# Substitutions in a nanobody against an archaeal MPN domain-containing protein

The target is an MPN domain-containing protein from Archaea: MSRRKVWGIEREVLEMINQASRRTHPLEFVAAMRAEEGVIYELVLLPGSISSEGSATFPSFNLPIDLSIVGSVHSHPGPSNEPSEADLHLFSSYGSTHIITCVPYDMSSWRCYDRQGRPVELQVV

The starting nanobody, numbered sequentially along its chain: QLQLVESGGGLVQAGGSMRLSCAASRNIFSYVMGWHRQAPGKQRELVAKIYNGGTYYADSVKGRFTISRDNTKNTVYLQMNSLKVEDTAVYYCAAENFLAGQEYWGQGTQVTVSS

Predicted complex (target, then binder):
Amino acid sequence: MSRRKVWGIEREVLEMINQASRRTHPLEFVAAMRAEEGVIYELVLLPGSISSEGSATFPSFNLPIDLSIVGSVHSHPGPSNEPSEADLHLFSSYGSTHIITCVPYDMSSWRCYDRQGRPVELQVV
Amino acid sequence: QLQLVESGGGLVQAGGSMRLSCAASRNIFSYVMGWHRQAPGKQRELVAKIYNGGTYYADSVKGRFTISRDNTKNTVYLQMNSLKVEDTAVYYCAAENFLAGQEYWGQGTQVTVSS
Repeated sequence: MSRRKVWGIEREVLEMINQASRRTHPLEFVAAMRAEEGVIYELVLLPGSISSEGSATFPSFNLPIDLSIVGSVHSHPGPSNEPSEADLHLFSSYGSTHIITCVPYDMSSWRCYDRQGRPVELQVV
Repeated sequence: QLQLVESGGGLVQAGGSMRLSCAASRNIFSYVMGWHRQAPGKQRELVAKIYNGGTYYADSVKGRFTISRDNTKNTVYLQMNSLKVEDTAVYYCAAENFLAGQEYWGQGTQVTVSS
């Protein structure tokens, strides 16, 4: 089977992202994302993940060797899902697909970004 | 199920210090850990919480209290400095699984600050 470019995300995963973000608020939730057939279907919690500045920090040396992992997700404790400079460095260094959610952590609170930090559309499935 | 046991409470003079401990029965990796307190006749309030490397403090304790954890001992601490009579309360350790939403609470430990 060949790997497909990420085009979609399961609604259940988005709900889990937002629930976890609400429960960790105002601390930033951070996870990796796994996709199959171009659809993000699972969150992966990383041992030793560290957020030291109020923005997500994602140590690349702790990432599993797992080709199904396509990128990252984290939360912002404020009302903006726009990436910071630190987020852009993470996006350029890790994975093709990145999600940021923000207050109030609902289905209209998230955005997806590519490796260069450009907004991309994902279909919710 | 996760069990939480607090220790370290007692009587302390105003201006003094005290360290509370919360031992968990299993690792706490997938939990937001926190300390809450309830003074007589008042609602329980969040004091501090810790997730990953991030910490949060209520305004009333910021700069005086420090939450930390030791993952090798599955233990969370609350270091309380510059204690005030207003800090008198029962202190509860809490854990919330941020994926499943289940909450676990300890039985509480009394902290009494005398003038």

All structures and binding outcomes here are computed predictions, with no experimental support.

Trial 1. The starting nanobody is the first template, and it receives E96Q and L99E in CDR3. E96 forms a salt bridge with target R23, while L99 lies against target M16 and L45 and hydrogen-bonds to R23 through its backbone. The variant shows greatly reduced predicted binding and is set aside. No reliable bound structure emerges. Removing the charge that pairs with arginine could be costly, as could placing a carboxylate among hydrophobic side chains, but the two effects cannot be separated.

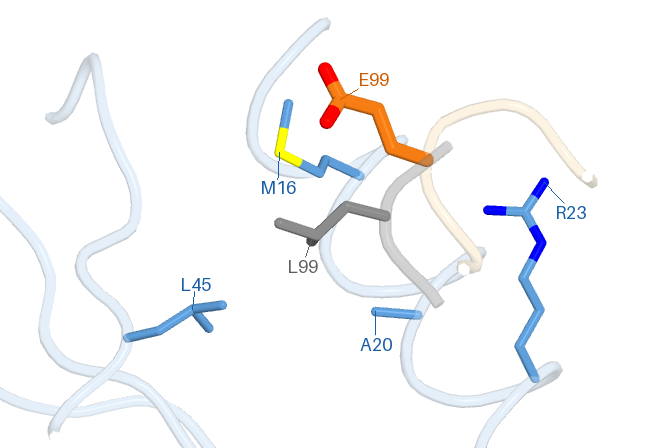
L99E is overlaid on the template's pose near target M16, A20, R23 and L45, with the old side chain gray, the new one orange and target residues blue. These views use one predicted model apiece and draw its polar contacts as dashes; the text counts only contacts that most of the models share.

Trial 2. K49F and G53L change CDR2, where K49 hydrogen-bonds to the backbone of target H25 and G53 has no lasting contact. Predicted affinity comes out far behind that of the template, which stays. The variant cannot be placed on the target with confidence. Phenylalanine cannot supply lysine's hydrogen bond, and leucine restricts a backbone more than glycine does, so either may contribute.

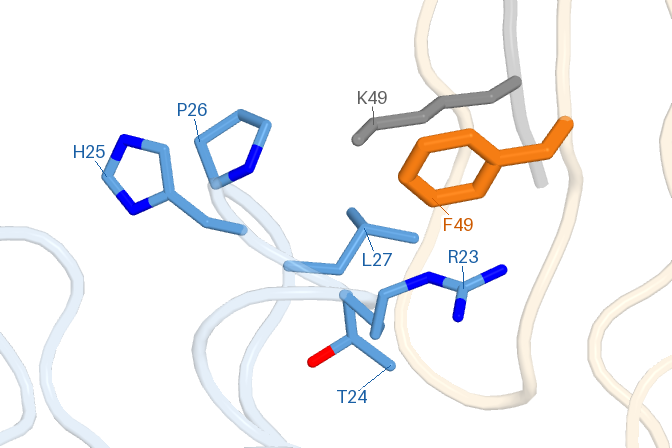
K49F is shown beside target residues R23 through L27.

Trial 3. G53D and N97D put an aspartate in both CDR2 and CDR3. G53 has no regular partner, and N97 only grazes target R23. The variant's affinity is estimated to be higher than the template's, so it becomes the template. D53 brushes target S51, D97 makes no persistent contact, and binder F29 in CDR1 loses its packing against target L45 and L46. These contacts do not explain the gain, and neither substitution can be credited alone.

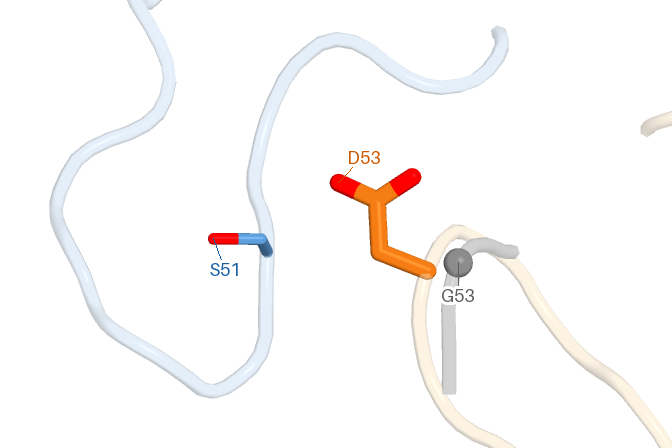
G53D is shown with target S51.

Trial 4. Y51M and D53Q both fall in CDR2. Y51 rests against target T24, L27, E28 and F29, whereas D53 just reaches target S51. In the prediction, the variant looks like a far worse binder than the template and is dropped. It has no dependable pose. A flexible methionine may be a poor replacement for a broad, rigid ring, although the change at position 53 could also matter.

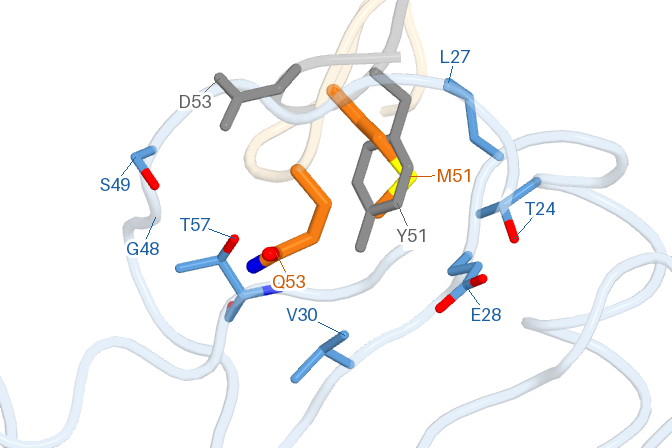
Y51M and D53Q are shown among target T24, L27, E28, V30, G48, S49 and T57.

Trial 5. Y51T and D53Y replace the same residues, the tyrosine spanning target T24 and L27 through F29 and the aspartate near target S51. The predicted binding outlook is negative, and the template is kept. T51 only skims target T24, L27 and I50, while Y53 packs against target V30, G48 and A56 and hydrogen-bonds to the backbone of target L46. Binder F29 regains target L45 and L46, and binder Y56 gains target L27, but binder F98 stops packing against target A20 and R23. The new contacts seem not to repay the lost ones.

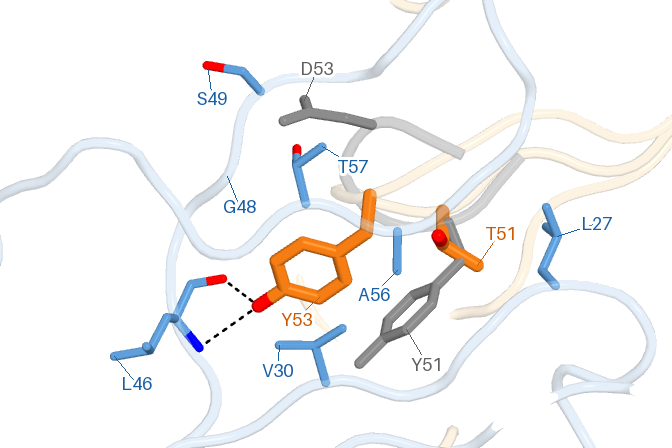
D53Y and Y51T are shown near target L27, V30, L46, G48 and A56, with the template overlaid on the new pose.

Trial 6. F98W and L99F enlarge neighboring CDR3 residues. F98 touches target A20, R23, T24, F29 and L45, L99 touches target M16 and L45, and both backbones hydrogen-bond to R23. The variant shows sharply reduced binding in the prediction and is discarded. With no trustworthy complex to inspect, one possible reason is that the larger rings crowd the target helix and disturb those backbone bonds.

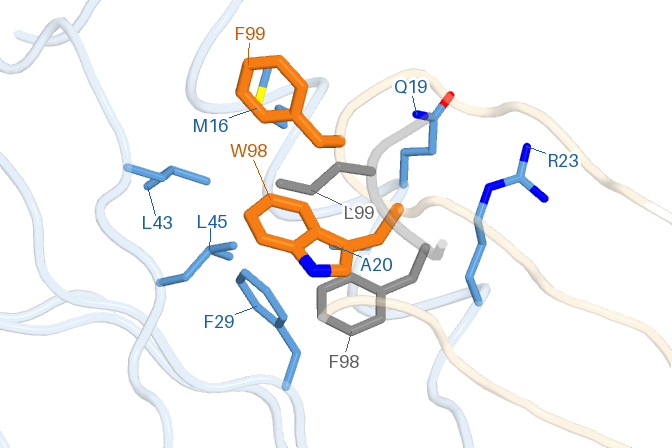
F98W and L99F are shown with target M16, Q19, A20, R23, F29, L43 and L45.

Trial 7. D53L alone replaces the CDR2 aspartate that lightly touches target S51. Computed affinity comes out far behind the template's, so D53 stays. No convincing pose is found, and the loss of so slight a contact hardly explains this. The position may favor a polar group. Bulk alone is an unlikely reason, since the variant with tyrosine here retains a pose in trial 5.

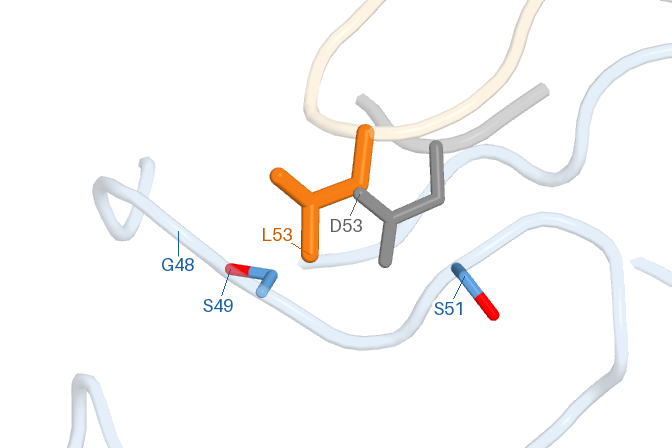
D53L is shown beside target G48, S49 and S51.

Trial 8. F98T removes the CDR3 ring that contacts target A20, R23, T24, F29 and L45. Affinity is estimated to be higher than the template's, and the substitution is carried forward. T98 gives up that packing but keeps the backbone hydrogen bond to R23. Meanwhile binder L99 gains contact with target F29, and binder F29 recovers target L45 and L46. A smaller side chain probably lets these other residues settle, a reminder that a residue with many contacts can still be an imperfect fit.

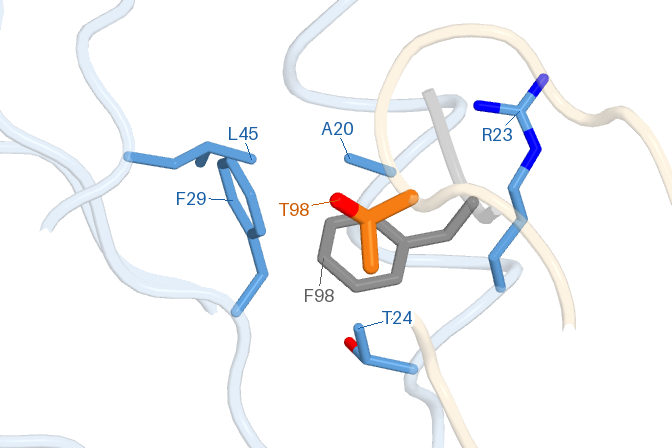
F98T is shown with target A20, R23, T24, F29 and L45.

Trial 9. T98V and A100S alter CDR3, where T98 bonds to target R23 through its backbone and A100 grazes the same arginine. The modelled variant looks like a better binder than the template and takes its place. V98 keeps the hydrogen bond and S100 the light touch, so the contacts leave the gain unexplained. Valine, shaped like threonine but nonpolar, may suit the nearby hydrophobic surface, or serine may suit a partly exposed site.

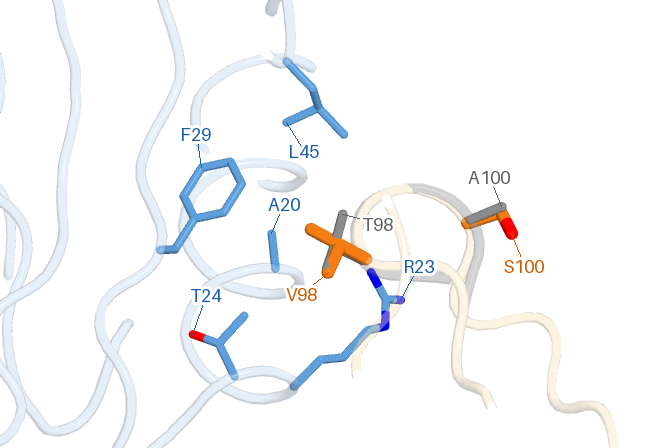
T98V and A100S are shown with target A20, R23, T24, F29 and L45.

Trial 10. G54A in CDR2 is paired with L99Y in CDR3. G54 shares a backbone-to-backbone hydrogen bond with target S51, and L99 sits against target M16, F29 and L45. The computed binding outlook is strongly negative, so neither is kept. A54 contacts target L27 in place of the S51 bond. Y99 adds target A20 and L43, but binder F29 loses target L45 and L46. The methyl group may upset the backbone pairing, or the larger ring may shift the binder.

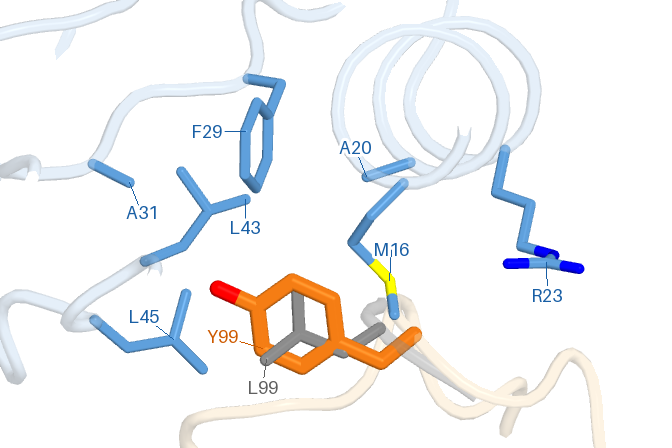
L99Y is shown among target M16, A20, R23, F29, A31, L43 and L45.

Trial 11. K49Y replaces the CDR2 lysine that hydrogen-bonds to the backbone of target H25. The variant shows reduced predicted binding, and K49 remains. Y49 preserves the bond and adds packing against target L27, so the contacts do not account for the decline. Lysine's charge or flexibility may be useful here.

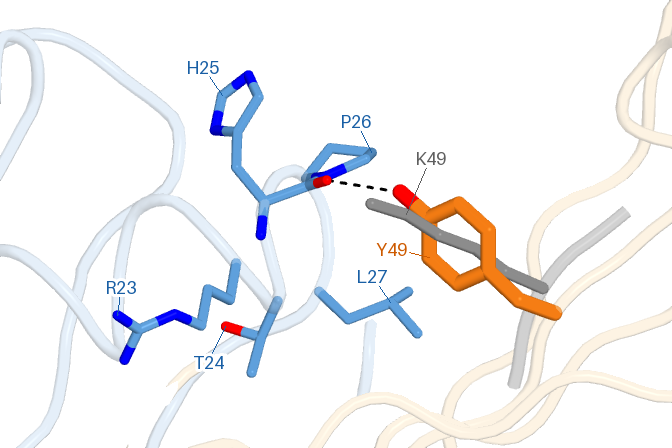
K49Y is shown beside target residues R23 through L27.

Trial 12. S30D in CDR1 and Y51E in CDR2 introduce acidic side chains. S30 brushes target L45, and Y51 covers target T24, L27, E28 and F29. Predicted affinity falls far behind the template's, and the pair is rejected. No binding arrangement is predicted with confidence. E51 lacks the ring and could repel target E28, while D30 would bring a charge near the hydrophobic target L45.

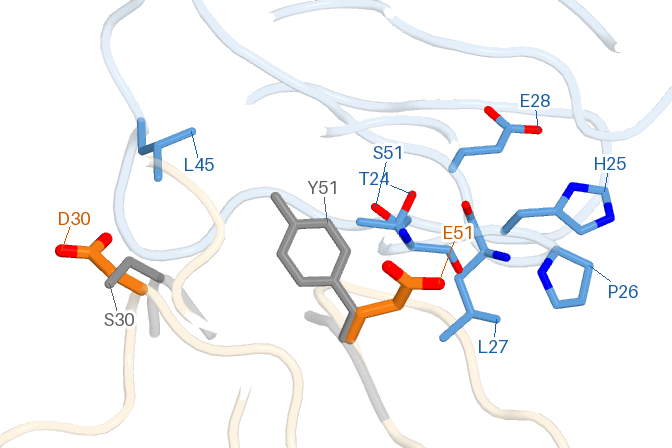
Y51E and S30D are overlaid on the template's pose near target T24 through E28, L45 and S51.

Trial 13. Y51W and L99Q change the CDR2 tyrosine over target T24, L27, E28 and F29 and the CDR3 leucine against target M16, F29 and L45. Affinity is estimated to be lower than that of the template, which is retained. W51 holds only T24 and L27. Q99 keeps M16, L45 and the backbone bond to target R23, and binder K49 gains a bond to the R23 backbone. Both new residues lose target F29, which may underlie the decline.

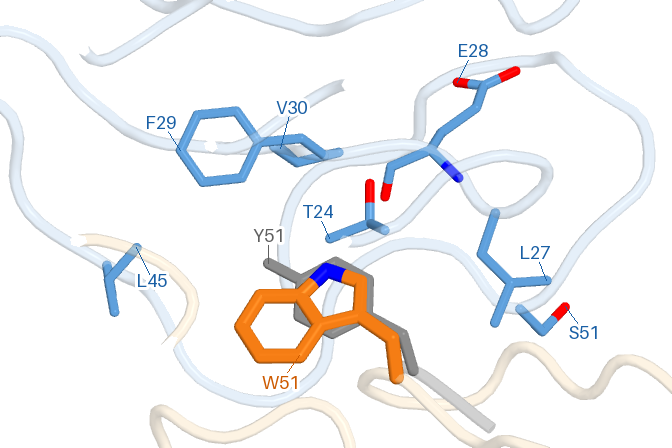
Y51W is shown with target T24, L27 through V30, L45 and S51.

Trial 14. E96D and G101L act on CDR3 around target R23, which E96 engages through packing and a salt bridge and G101 only skims. The variant looks like a much worse binder in the prediction and is not adopted. D96 keeps the salt bridge, binder E103 adds another to R23, L101 packs against target Q19 and R23, and binder V98 reaches target T24. However, the backbones of binder V98 and L99 no longer bond to R23. The geometry around this arginine probably matters more than extra charge pairing.

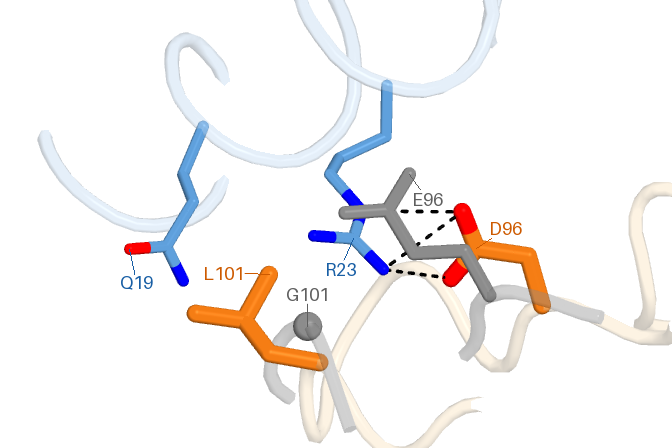
E96D and G101L are shown with target Q19 and R23.

Trial 15. N52V in CDR2 comes with D97Q in CDR3. N52 lies against target S49, and in this template D97 lightly touches target R23. The predicted binding outlook is very poor, leaving the template unchanged. The variant has no reliable pose. A branched, nonpolar valine may distort the CDR2 turn or suit the target serine poorly, though this pair alone cannot show which substitution is responsible.

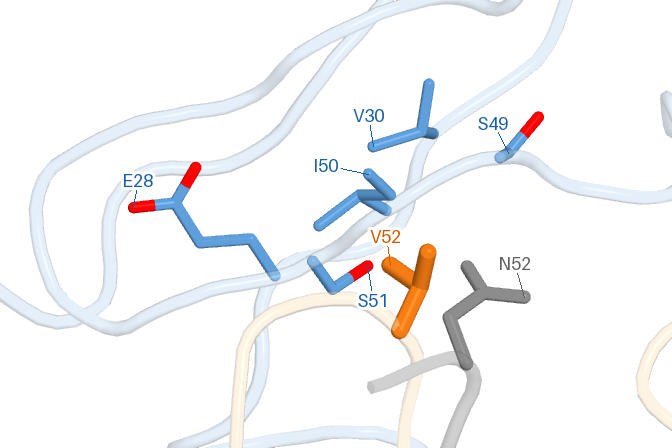
N52V is overlaid on the template's pose near target E28, V30, S49, I50 and S51.

Trial 16. I50F and V98D change CDR2 and CDR3. Binder I50 grazes target L27, and the V98 backbone bonds to target R23. The variant shows greatly reduced computed binding and is set aside. Its placement on the target is uncertain. Aspartate may be costly to bury near target F29 and L45, or the larger residue at binder position 50 may disturb CDR2.

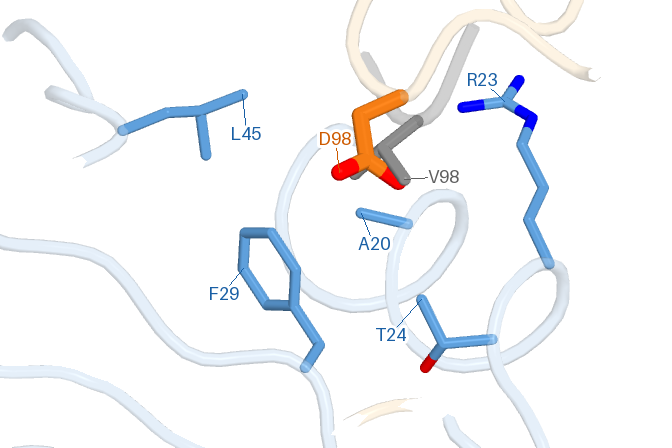
V98D is overlaid on the template's pose near target A20, R23, T24, F29 and L45.

Trial 17. Y51L changes only the CDR2 tyrosine that meets target T24, L27, E28 and F29. Predicted affinity comes out behind the template's, so Y51 stays. L51 retains T24 and L27 but loses E28 and F29, while binder K49 and V98 gain packing against target L27 and T24, respectively. Tyrosine's particular shape seems to matter, since neither leucine nor the larger tryptophan of trial 13 covers the whole patch.

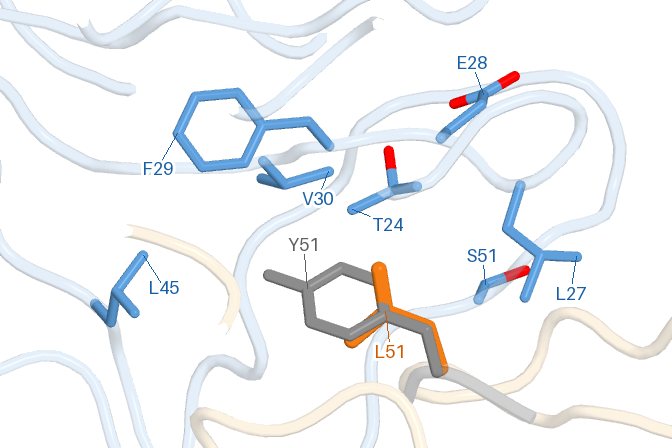
Y51L is shown with target T24, L27 through V30, L45 and S51.

Trial 18. D97Q alone replaces the CDR3 aspartate that brushes target R23. Affinity is estimated to be close to that of the template, which is kept. Q97 lightly touches target R23 and L45, binder K49 gains a bond to the R23 backbone, and binder V98 meets target T24. Position 97 appears not to need its charge, which points to N52V as the likelier cause of the loss in trial 15.

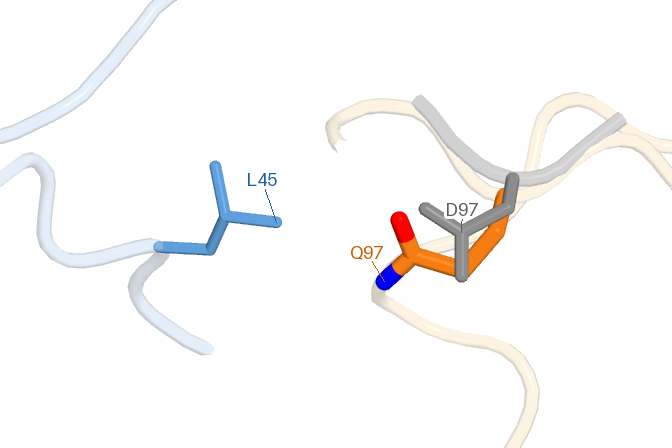
D97Q is shown with target L45.

The best design overall is the variant from trial 9. It differs from the start by G53D, N97D, F98V and A100S, has a confidently modelled interface, and is predicted to bind far better than the starting nanobody.

Its sequence is: QLQLVESGGGLVQAGGSMRLSCAASRNIFSYVMGWHRQAPGKQRELVAKIYNDGTYYADSVKGRFTISRDNTKNTVYLQMNSLKVEDTAVYYCAAEDVLSGQEYWGQGTQVTVSS

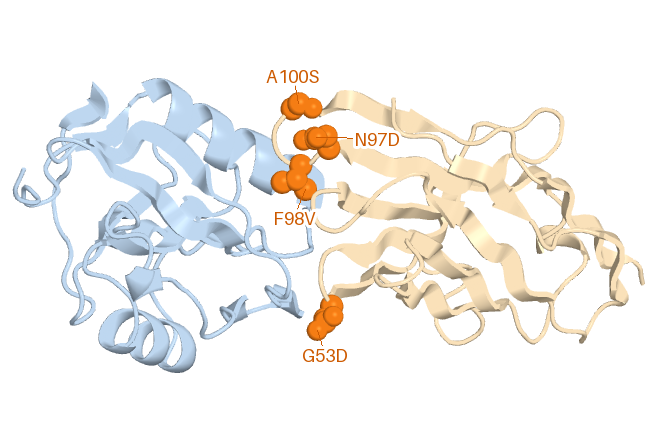
The final complex is shown with the target pale blue, the binder pale orange and the side chains that differ from the start as orange spheres.

Against this target, the predictions favor a CDR3 that holds target R23 through a salt bridge from E96 and backbone hydrogen bonds from positions 98 and 99. Position 98 does best with a small, uncharged side chain such as valine or threonine. At 99, leucine suits the hydrophobic surface of target M16, F29 and L45. Aromatic and polar replacements there all fare worse, though each comes with a second substitution. Position 97 accepts aspartate or glutamine, and 100 accommodates serine.

In CDR2, the predictions favor lysine at 49 for the target H25 backbone, tyrosine at 51 across target T24, L27, E28 and F29, and aspartate at 53, which rests against target I50 in the final complex. They more tentatively support asparagine at 52 beside target S49 and glycine at 54 for backbone pairing with target S51. Binder F29, V32 and Y56, never varied here, complete the interface against target L45 through P47, T24 and P26, respectively. The predictions argue against leucine at 51 or 53, tyrosine at 49 and, less certainly, acidic groups facing hydrophobic target surfaces or added bulk that gains contacts at the expense of backbone hydrogen bonds.